Mutating a minibinder against a putative quinol monooxygenase

The target, a putative quinol monooxygenase from Clostridioides mangenotii: MIKIIAKFFIKENELDNALNLCERLVVETRKEDGCISYEVYQDKSYKNQIVILEEWKNQDCLDNHSQADHFKYYVPQIVELSKDKTTNFYTKII

The starting binder, 66 residues long: QRSLSESEFEEAYDEAYDDAYAMYQRLRAEAEARGLLTPEVSSQLYQRFYDVMFDIYERLVERLSQ

Here is the predicted structure of the unmutated complex.
Amino acid sequence: MIKIIAKFFIKENELDNALNLCERLVVETRKEDGCISYEVYQDKSYKNQIVILEEWKNQDCLDNHSQADHFKYYVPQIVELSKDKTTNFYTKII
Amino acid sequence: QRSLSESEFEEAYDEAYDDAYAMYQRLRAEAEARGLLTPEVSSQLYQRFYDVMFDIYERLVERLSQ
């Protein structure tokens, strides 16, 4: 099981555009085999800071995700609407 | 530098994406064959693939806006 925290610092006035892309990404990603969860959160203090919290069954499922059209098409556009991003990968230990 | 049409951008991005993913798969397979494919190495290879692709996308989109 792989946990991913992808944080996006969205550019001024691009939040609605980024969230629209996120909605489309979420709908298609949740259909994928091995997608345990895929959720988007907004920071309570910084409205243009969002995170995608993901859980994947294993690396093979995550590799398949990276070949999906919705990943290839939507994720780079969200990144382009962001002034910065971070992506970190975790295993569950407790 | 010459600008790209939208179709030329998409073609260049798809090609670079395929090349980067193939490199990732090759590195992963090589690590596995050597008995070195730990979860940590697997995550690092995947993260490196992500970073390369987002950098390529950013560089190509600059040419699109010409």

The site on the target is mostly helical. It runs from a polar, acidic patch (Q59, D60, D63, S66 and Q67, with L62 alongside) through F71, K72, V75, P76 and V79 to E80, and takes in strand residues K85, T87 and F89. The binder meets it with Y17, Y21, Y24 and R28 on helix 1, and S43, Y46, Q47, Y50, F54 and Y57 on helix 2.

All structures and binding effects here are computed, not measured. Each variant is made from the incumbent, the best design so far, and compared with it. Mutations are always in the binder, and every residue named with a number of 59 or above belongs to the target.

Y to F at position 21, on helix 1, is predicted to be beneficial. The tyrosine rests against target Q67, while the phenylalanine lies against both Q67 and D63. The hydroxyl has no hydrogen bond to the target to give up, and removing it may let the ring settle better across these side chains. F21 is carried forward.

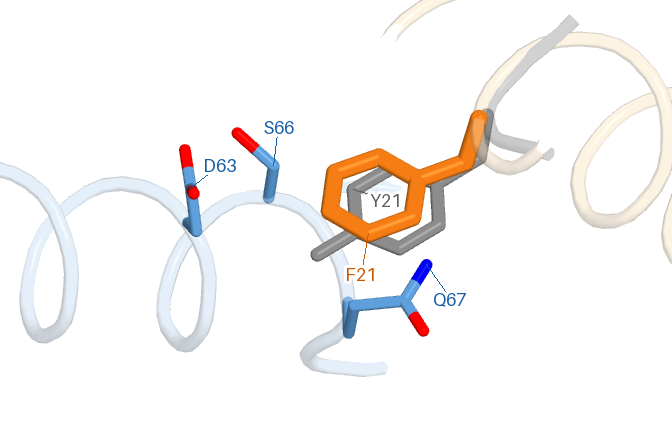
Y to F at position 21, with the old side chain in gray, the new one in orange and target D63, S66 and Q67 in blue. Throughout, dashed lines are the polar contacts of just the one model drawn; the discussion ignores those that don't recur across predictions.

F to L at position 21, Q to F at position 47 and F to S at position 49 together are far inferior by the score. In the incumbent, F21 covers target D63 and Q67, Q47 grazes T87 and F89, and F49 grazes S66. The variant cannot be placed reliably on the target. Removing two rings and adding another elsewhere may spoil the fit, but no single mutation can be blamed.

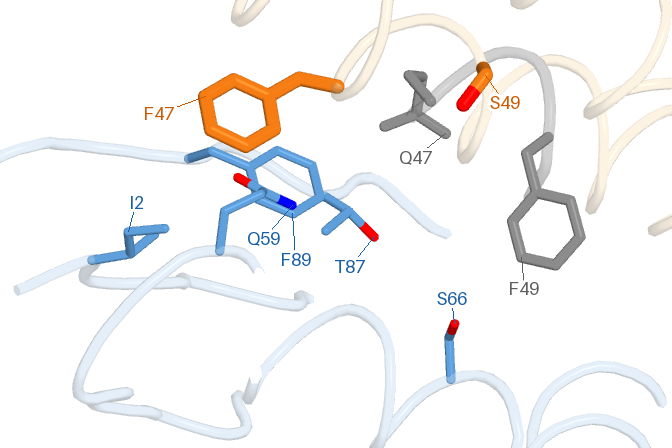
Q to F at position 47 and F to S at position 49, with target Q59, S66, T87 and F89.

With F to Y at position 21 and R to E at position 28, the modelled interaction gets much weaker, and no dependable bound arrangement emerges. Y21 simply restores the starting residue, which does support an interface, so suspicion falls on E28. R28 sits at the edge of target Q59, and a carboxylate there is plausibly repelled by nearby D60 and D63.

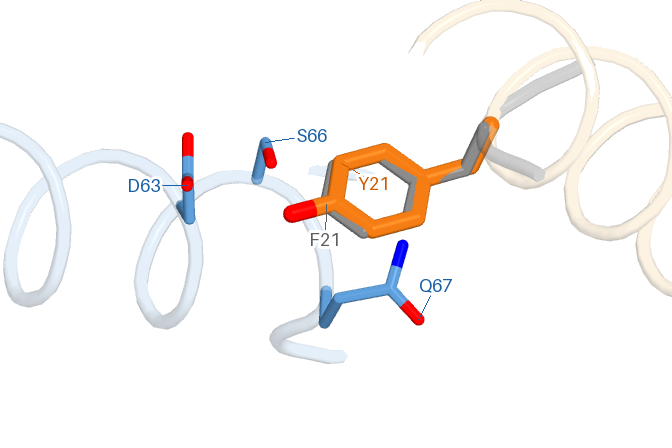
F to Y at position 21, beside target D63, S66 and Q67.

Combining F to V at position 9 with F to V at position 49 is predicted to be strongly deleterious. F9 on helix 1 has no lasting contact with the target and F49 only brushes S66, yet the binding mode becomes uncertain. The contacts explain little here. Valine is smaller and a poorer helix former, so the binder's own fold may suffer.

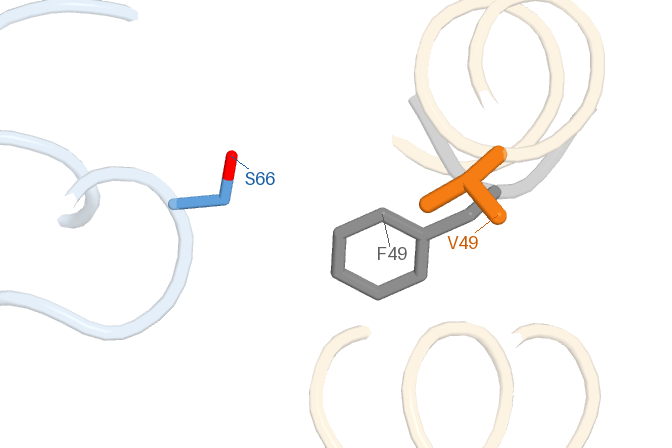
F to V at position 49, next to target S66.

Y to F at position 46 plus F to Y at position 49 is superior by the score. In effect, a hydroxyl moves one turn along helix 2. Position 46 gives up hydrogen bonds to target S66 and the L62 backbone, but its ring stays against L62, S66 and F89 and now meets Q59. Position 49 goes from a glancing contact to sitting on S66 and hydrogen bonding to S66 and Q67. The pair seems to put a plain ring by the hydrophobic residues and a hydroxyl by the polar ones. Both mutations are kept.

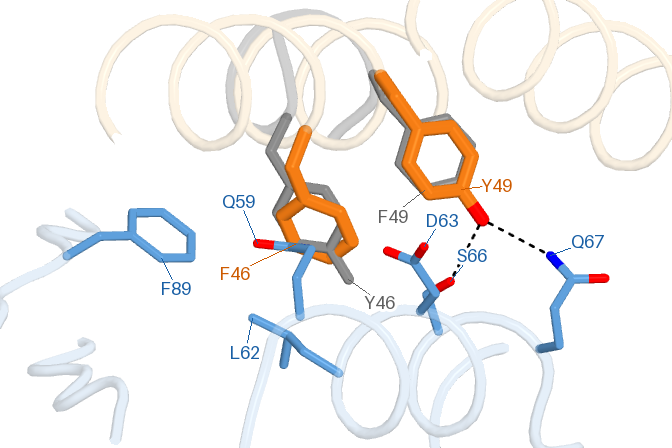
Y to F at position 46 and F to Y at position 49, with target Q59, L62, D63, S66, Q67 and F89.

A variant with D to E at position 14, F to Y at position 46 and E to T at position 58 is far inferior by the score. In the incumbent, D14 forms a salt bridge with target K72 and a hydrogen bond with Y73, F46 lies against L62 and F89, and E58 just reaches E80. The variant yields no trustworthy complex to compare. A longer acid at 14 or hydroxyls at both 46 and 49 could be awkward, but the effects cannot be separated.

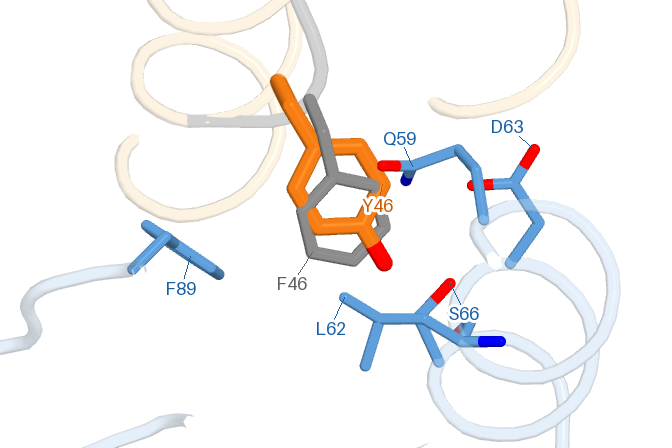
F to Y at position 46, among target Q59, L62, D63, S66 and F89.

Y to F at position 17 with R to K at position 28 is predicted to be deleterious. F17 keeps target K72 and adds F71, but cannot make the tyrosine's hydrogen bond to the S66 backbone. K28 trades contact with Q59 for a salt bridge to D63. Elsewhere, binder D18 pairs with K72, and D14 loses its bond to Y73. The new salt bridges apparently do not offset the other changes.

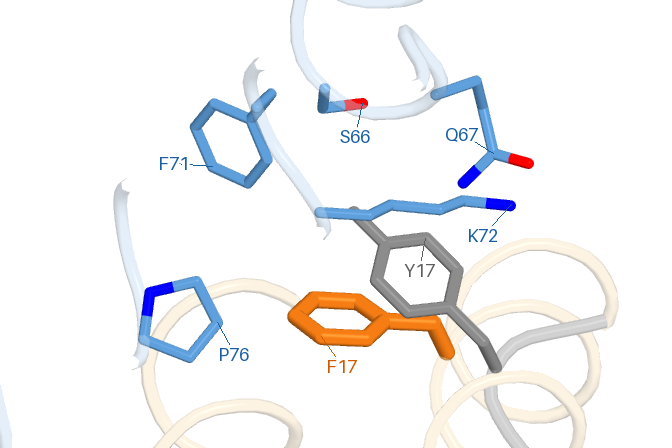
Y to F at position 17, with target S66, Q67, F71, K72 and P76.

After R to G at position 48, the modelled interaction gets weaker. Neither residue is in steady contact with the target, though the hydrogen bond from binder D14 to target Y73 disappears. The cost is probably indirect, since glycine makes the backbone more flexible and may loosen helix 2 amid its interface residues.

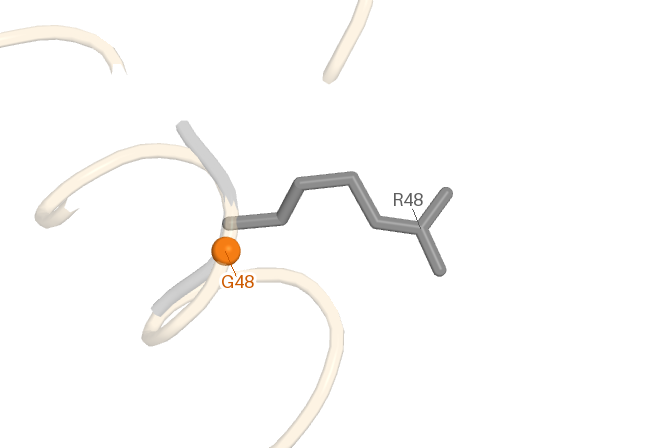
R to G at position 48, with no target residue close enough to draw.

F to T at position 21 with R to K at position 28 is predicted to be neutral. The smaller T21 keeps target Q67 but loses D63, which K28 picks up in a salt bridge as it leaves Q59. Binder M53 gains contact with F71, while Y24 loses its hydrogen bond to Q59 and Y49 lets go of S66. Gains and losses seem to cancel, and the incumbent stays.

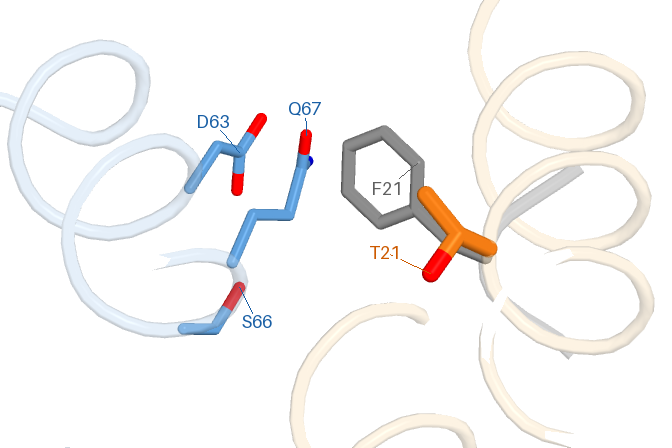
F to T at position 21, facing target D63, S66 and Q67.

With Q to K at position 25 and Q to L at position 47, the modelled interaction gets stronger. Q25 has no stable partner on the target, whereas K25 forms a salt bridge with D63. L47 extends the glutamine's contact with F89 to T87 as well. Binder S43 also meets F89 and D51 pairs with K85, although E58 comes close to the like-charged E80. A cation by the acidic patch and a hydrophobic side chain on the strand both make chemical sense, and they enter the incumbent with the credit shared.

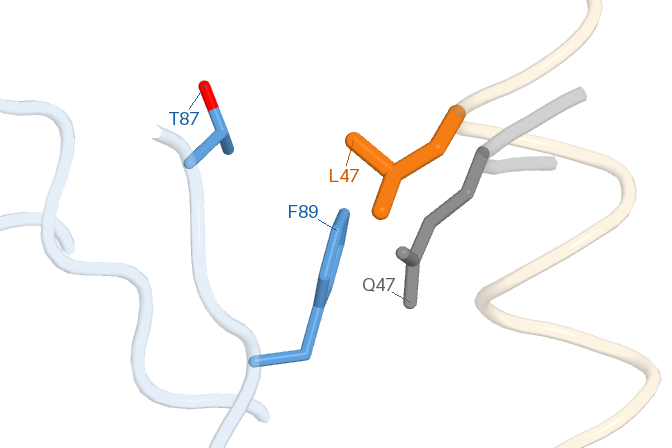
Q to L at position 47, against target T87 and F89.

E to D at position 58 leaves the score about level. The shorter side chain no longer rests on target E80, but its negative charge remains close, so any repulsion presumably persists. E58 is retained.

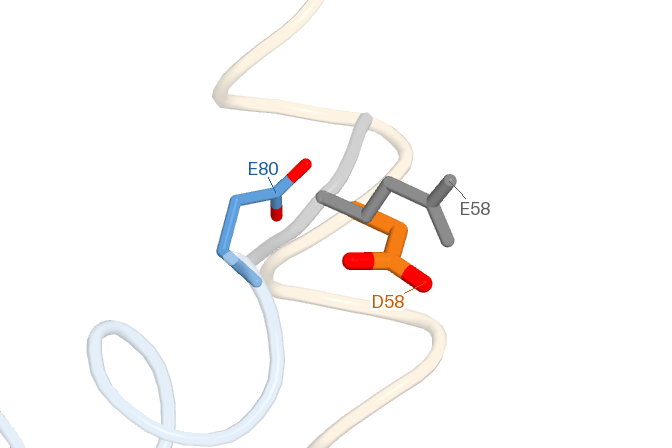
E to D at position 58, near target E80.

Y to Q at position 13 together with L to S at position 47 is predicted to be neutral. Q13 preserves the hydrogen bond to the backbone of target K72 without the ring's packing, and S47 only skims F89. Binder D18 replaces D14 as the salt bridge partner of K72, Y17 loses its bond to the S66 backbone, and S43 leaves F89. The contacts do not explain why these losses cost so little. Neither mutation is adopted.

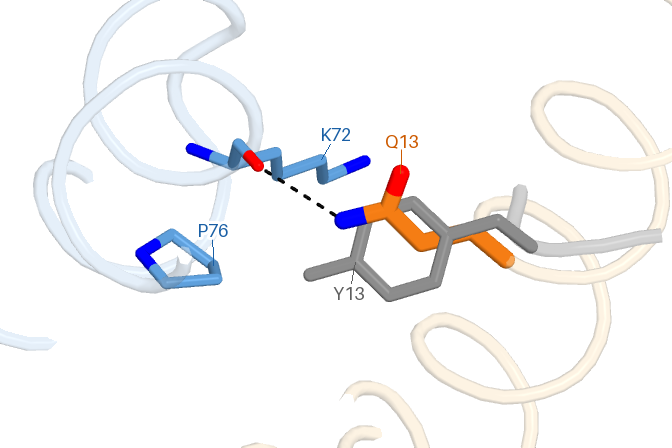
Y to Q at position 13, with target K72 and P76.

S to R at position 42, on helix 2, is inferior by the score. Serine hardly reaches target Q59, while arginine lies along it and forms salt bridges with D60 and D63. Binder R28 also gains a bridge to D63. These contacts do not account for the result, though exposed ion pairs may repay little of the cost of shedding water and fixing a long side chain in place.

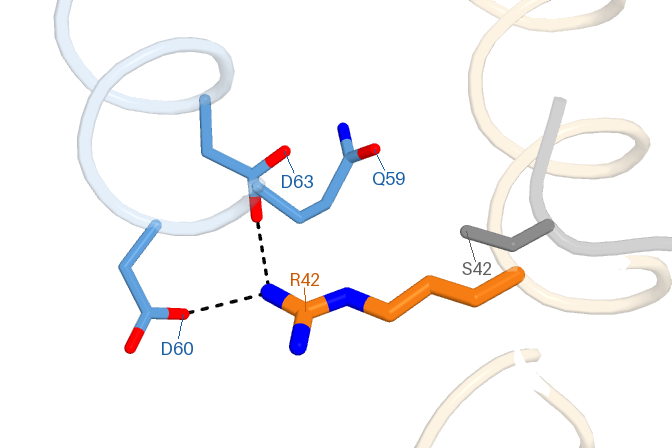
S to R at position 42, with target Q59, D60 and D63.

The combination of Y to F at position 13, Y to V at position 17 and S to D at position 43 is predicted to be beneficial. F13 loses the hydrogen bond to the target's K72 backbone but lies against both K72 and P76. V17 still touches K72 and gives up the bond to the S66 backbone, which binder Y49 now makes instead. D43 contacts F89 as the serine does. Nonpolar packing around the proline and the lysine's carbon chain may help, provided that the S66 backbone keeps a partner. All three mutations are carried forward, with none tested alone.

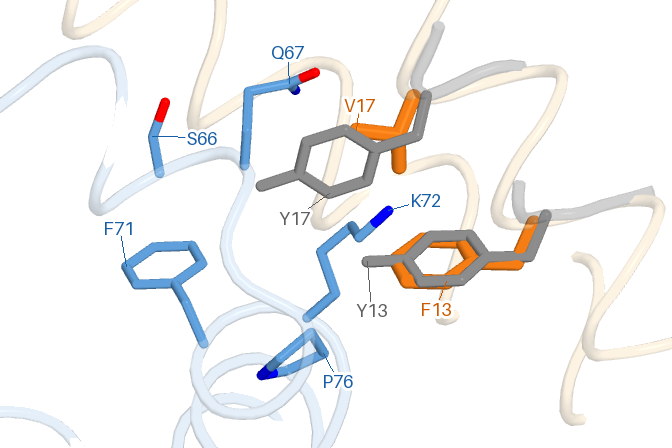
Y to V at position 17 and Y to F at position 13, with target S66, Q67, F71, K72 and P76.

S to V at position 42 leaves the modelled interaction essentially unchanged. Valine makes fuller contact with target Q59 and binder R28 pairs with D63, but Y49 loses its hydrogen bond to Q67. It looks like an even trade, and S42 stays.

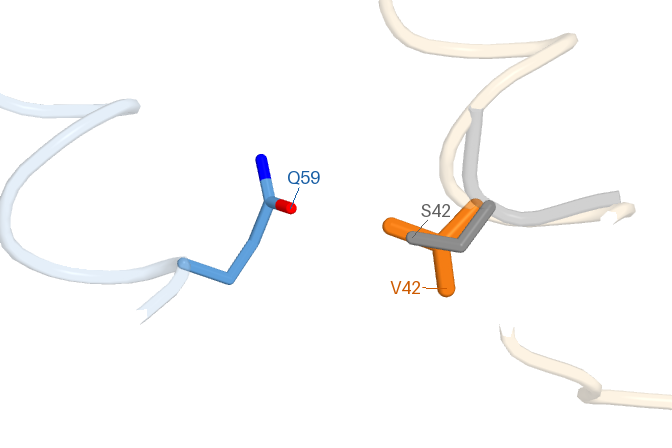
S to V at position 42, beside target Q59.

S to L at position 42 with L to F at position 47 is predicted to be strongly deleterious. L42 settles against target Q59, F47 touches the same T87 and F89 as the leucine, and binder R28 bridges to D60 and D63. Further along helix 2, however, Y50 comes away from S66 and E58 from E80. The two larger side chains may shift how the helix sits, though their separate shares are unknown.

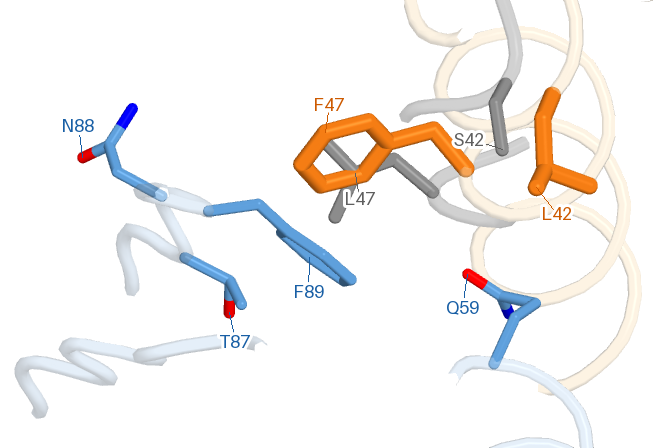
L to F at position 47 and S to L at position 42, with target Q59, T87, N88 and F89.

D to A at position 18 plus R to K at position 28 is about equal to the incumbent by the score. Alanine gives up only a faint contact with target Q67, and lysine brushes Q59 and D63 where arginine brushes Q59. Binder Y49 loses its hydrogen bond to Q67. Both mutated positions appear peripheral here, and the incumbent stands.

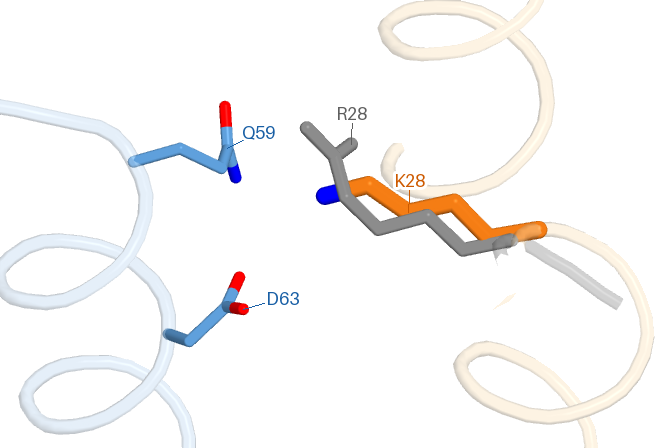
R to K at position 28, near target Q59 and D63.

The best design overall carries F13, V17, F21, K25, D43, F46, L47 and Y49. It is far superior to the start by the score, and its interface is predicted with confidence.

Its sequence: QRSLSESEFEEAFDEAVDDAFAMYKRLRAEAEARGLLTPEVSDQLFLRYYDVMFDIYERLVERLSQ

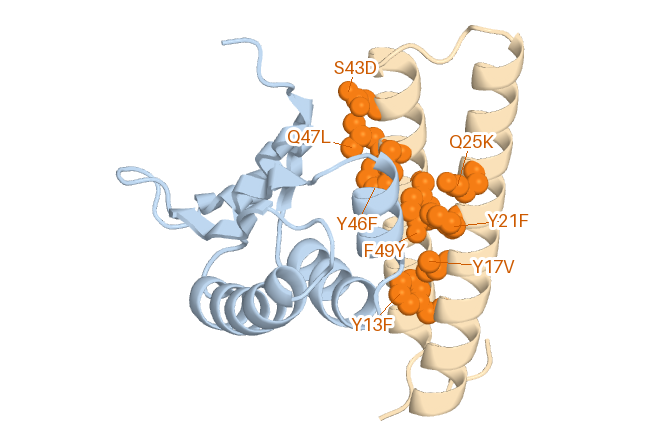
The whole final complex, with the target in pale blue, the binder in pale orange and the side chains that differ from the start as orange spheres.

The predictions favor a largely aromatic and hydrophobic face on helix 2. Binder F46 sits on target L62, S66 and F89, L47 on T87 and F89, and Y50 and M53 on F71. F54 covers V75, P76, V79 and K85, and Y57 meets P76 and E80. The roles of Y50, M53, F54 and Y57 rest on contacts alone, as they are never mutated. Position 49 is the favored place for a tyrosine, whose hydroxyl reaches S66 and Q67, alongside phenylalanine at 46.

On helix 1, they favor nonpolar F13 and V17 around target K72, with D14 supplying the opposite charge, and phenylalanine over tyrosine at 21. Binder Y24 hydrogen bonds to Q59 and D63, and K25 pairs with D63. Most of the adopted mutations come in groups, so the support is for the combinations.

The predictions argue against an acid at binder position 28, glycine at 48, arginine at 42, and added bulk at 42 and 47 together. Both variants that remove the ring at 49 also fare very poorly, though each carries other mutations. Extra salt bridges to target D60 and D63 are not enough to make a better design, since they also appear in neutral and inferior variants.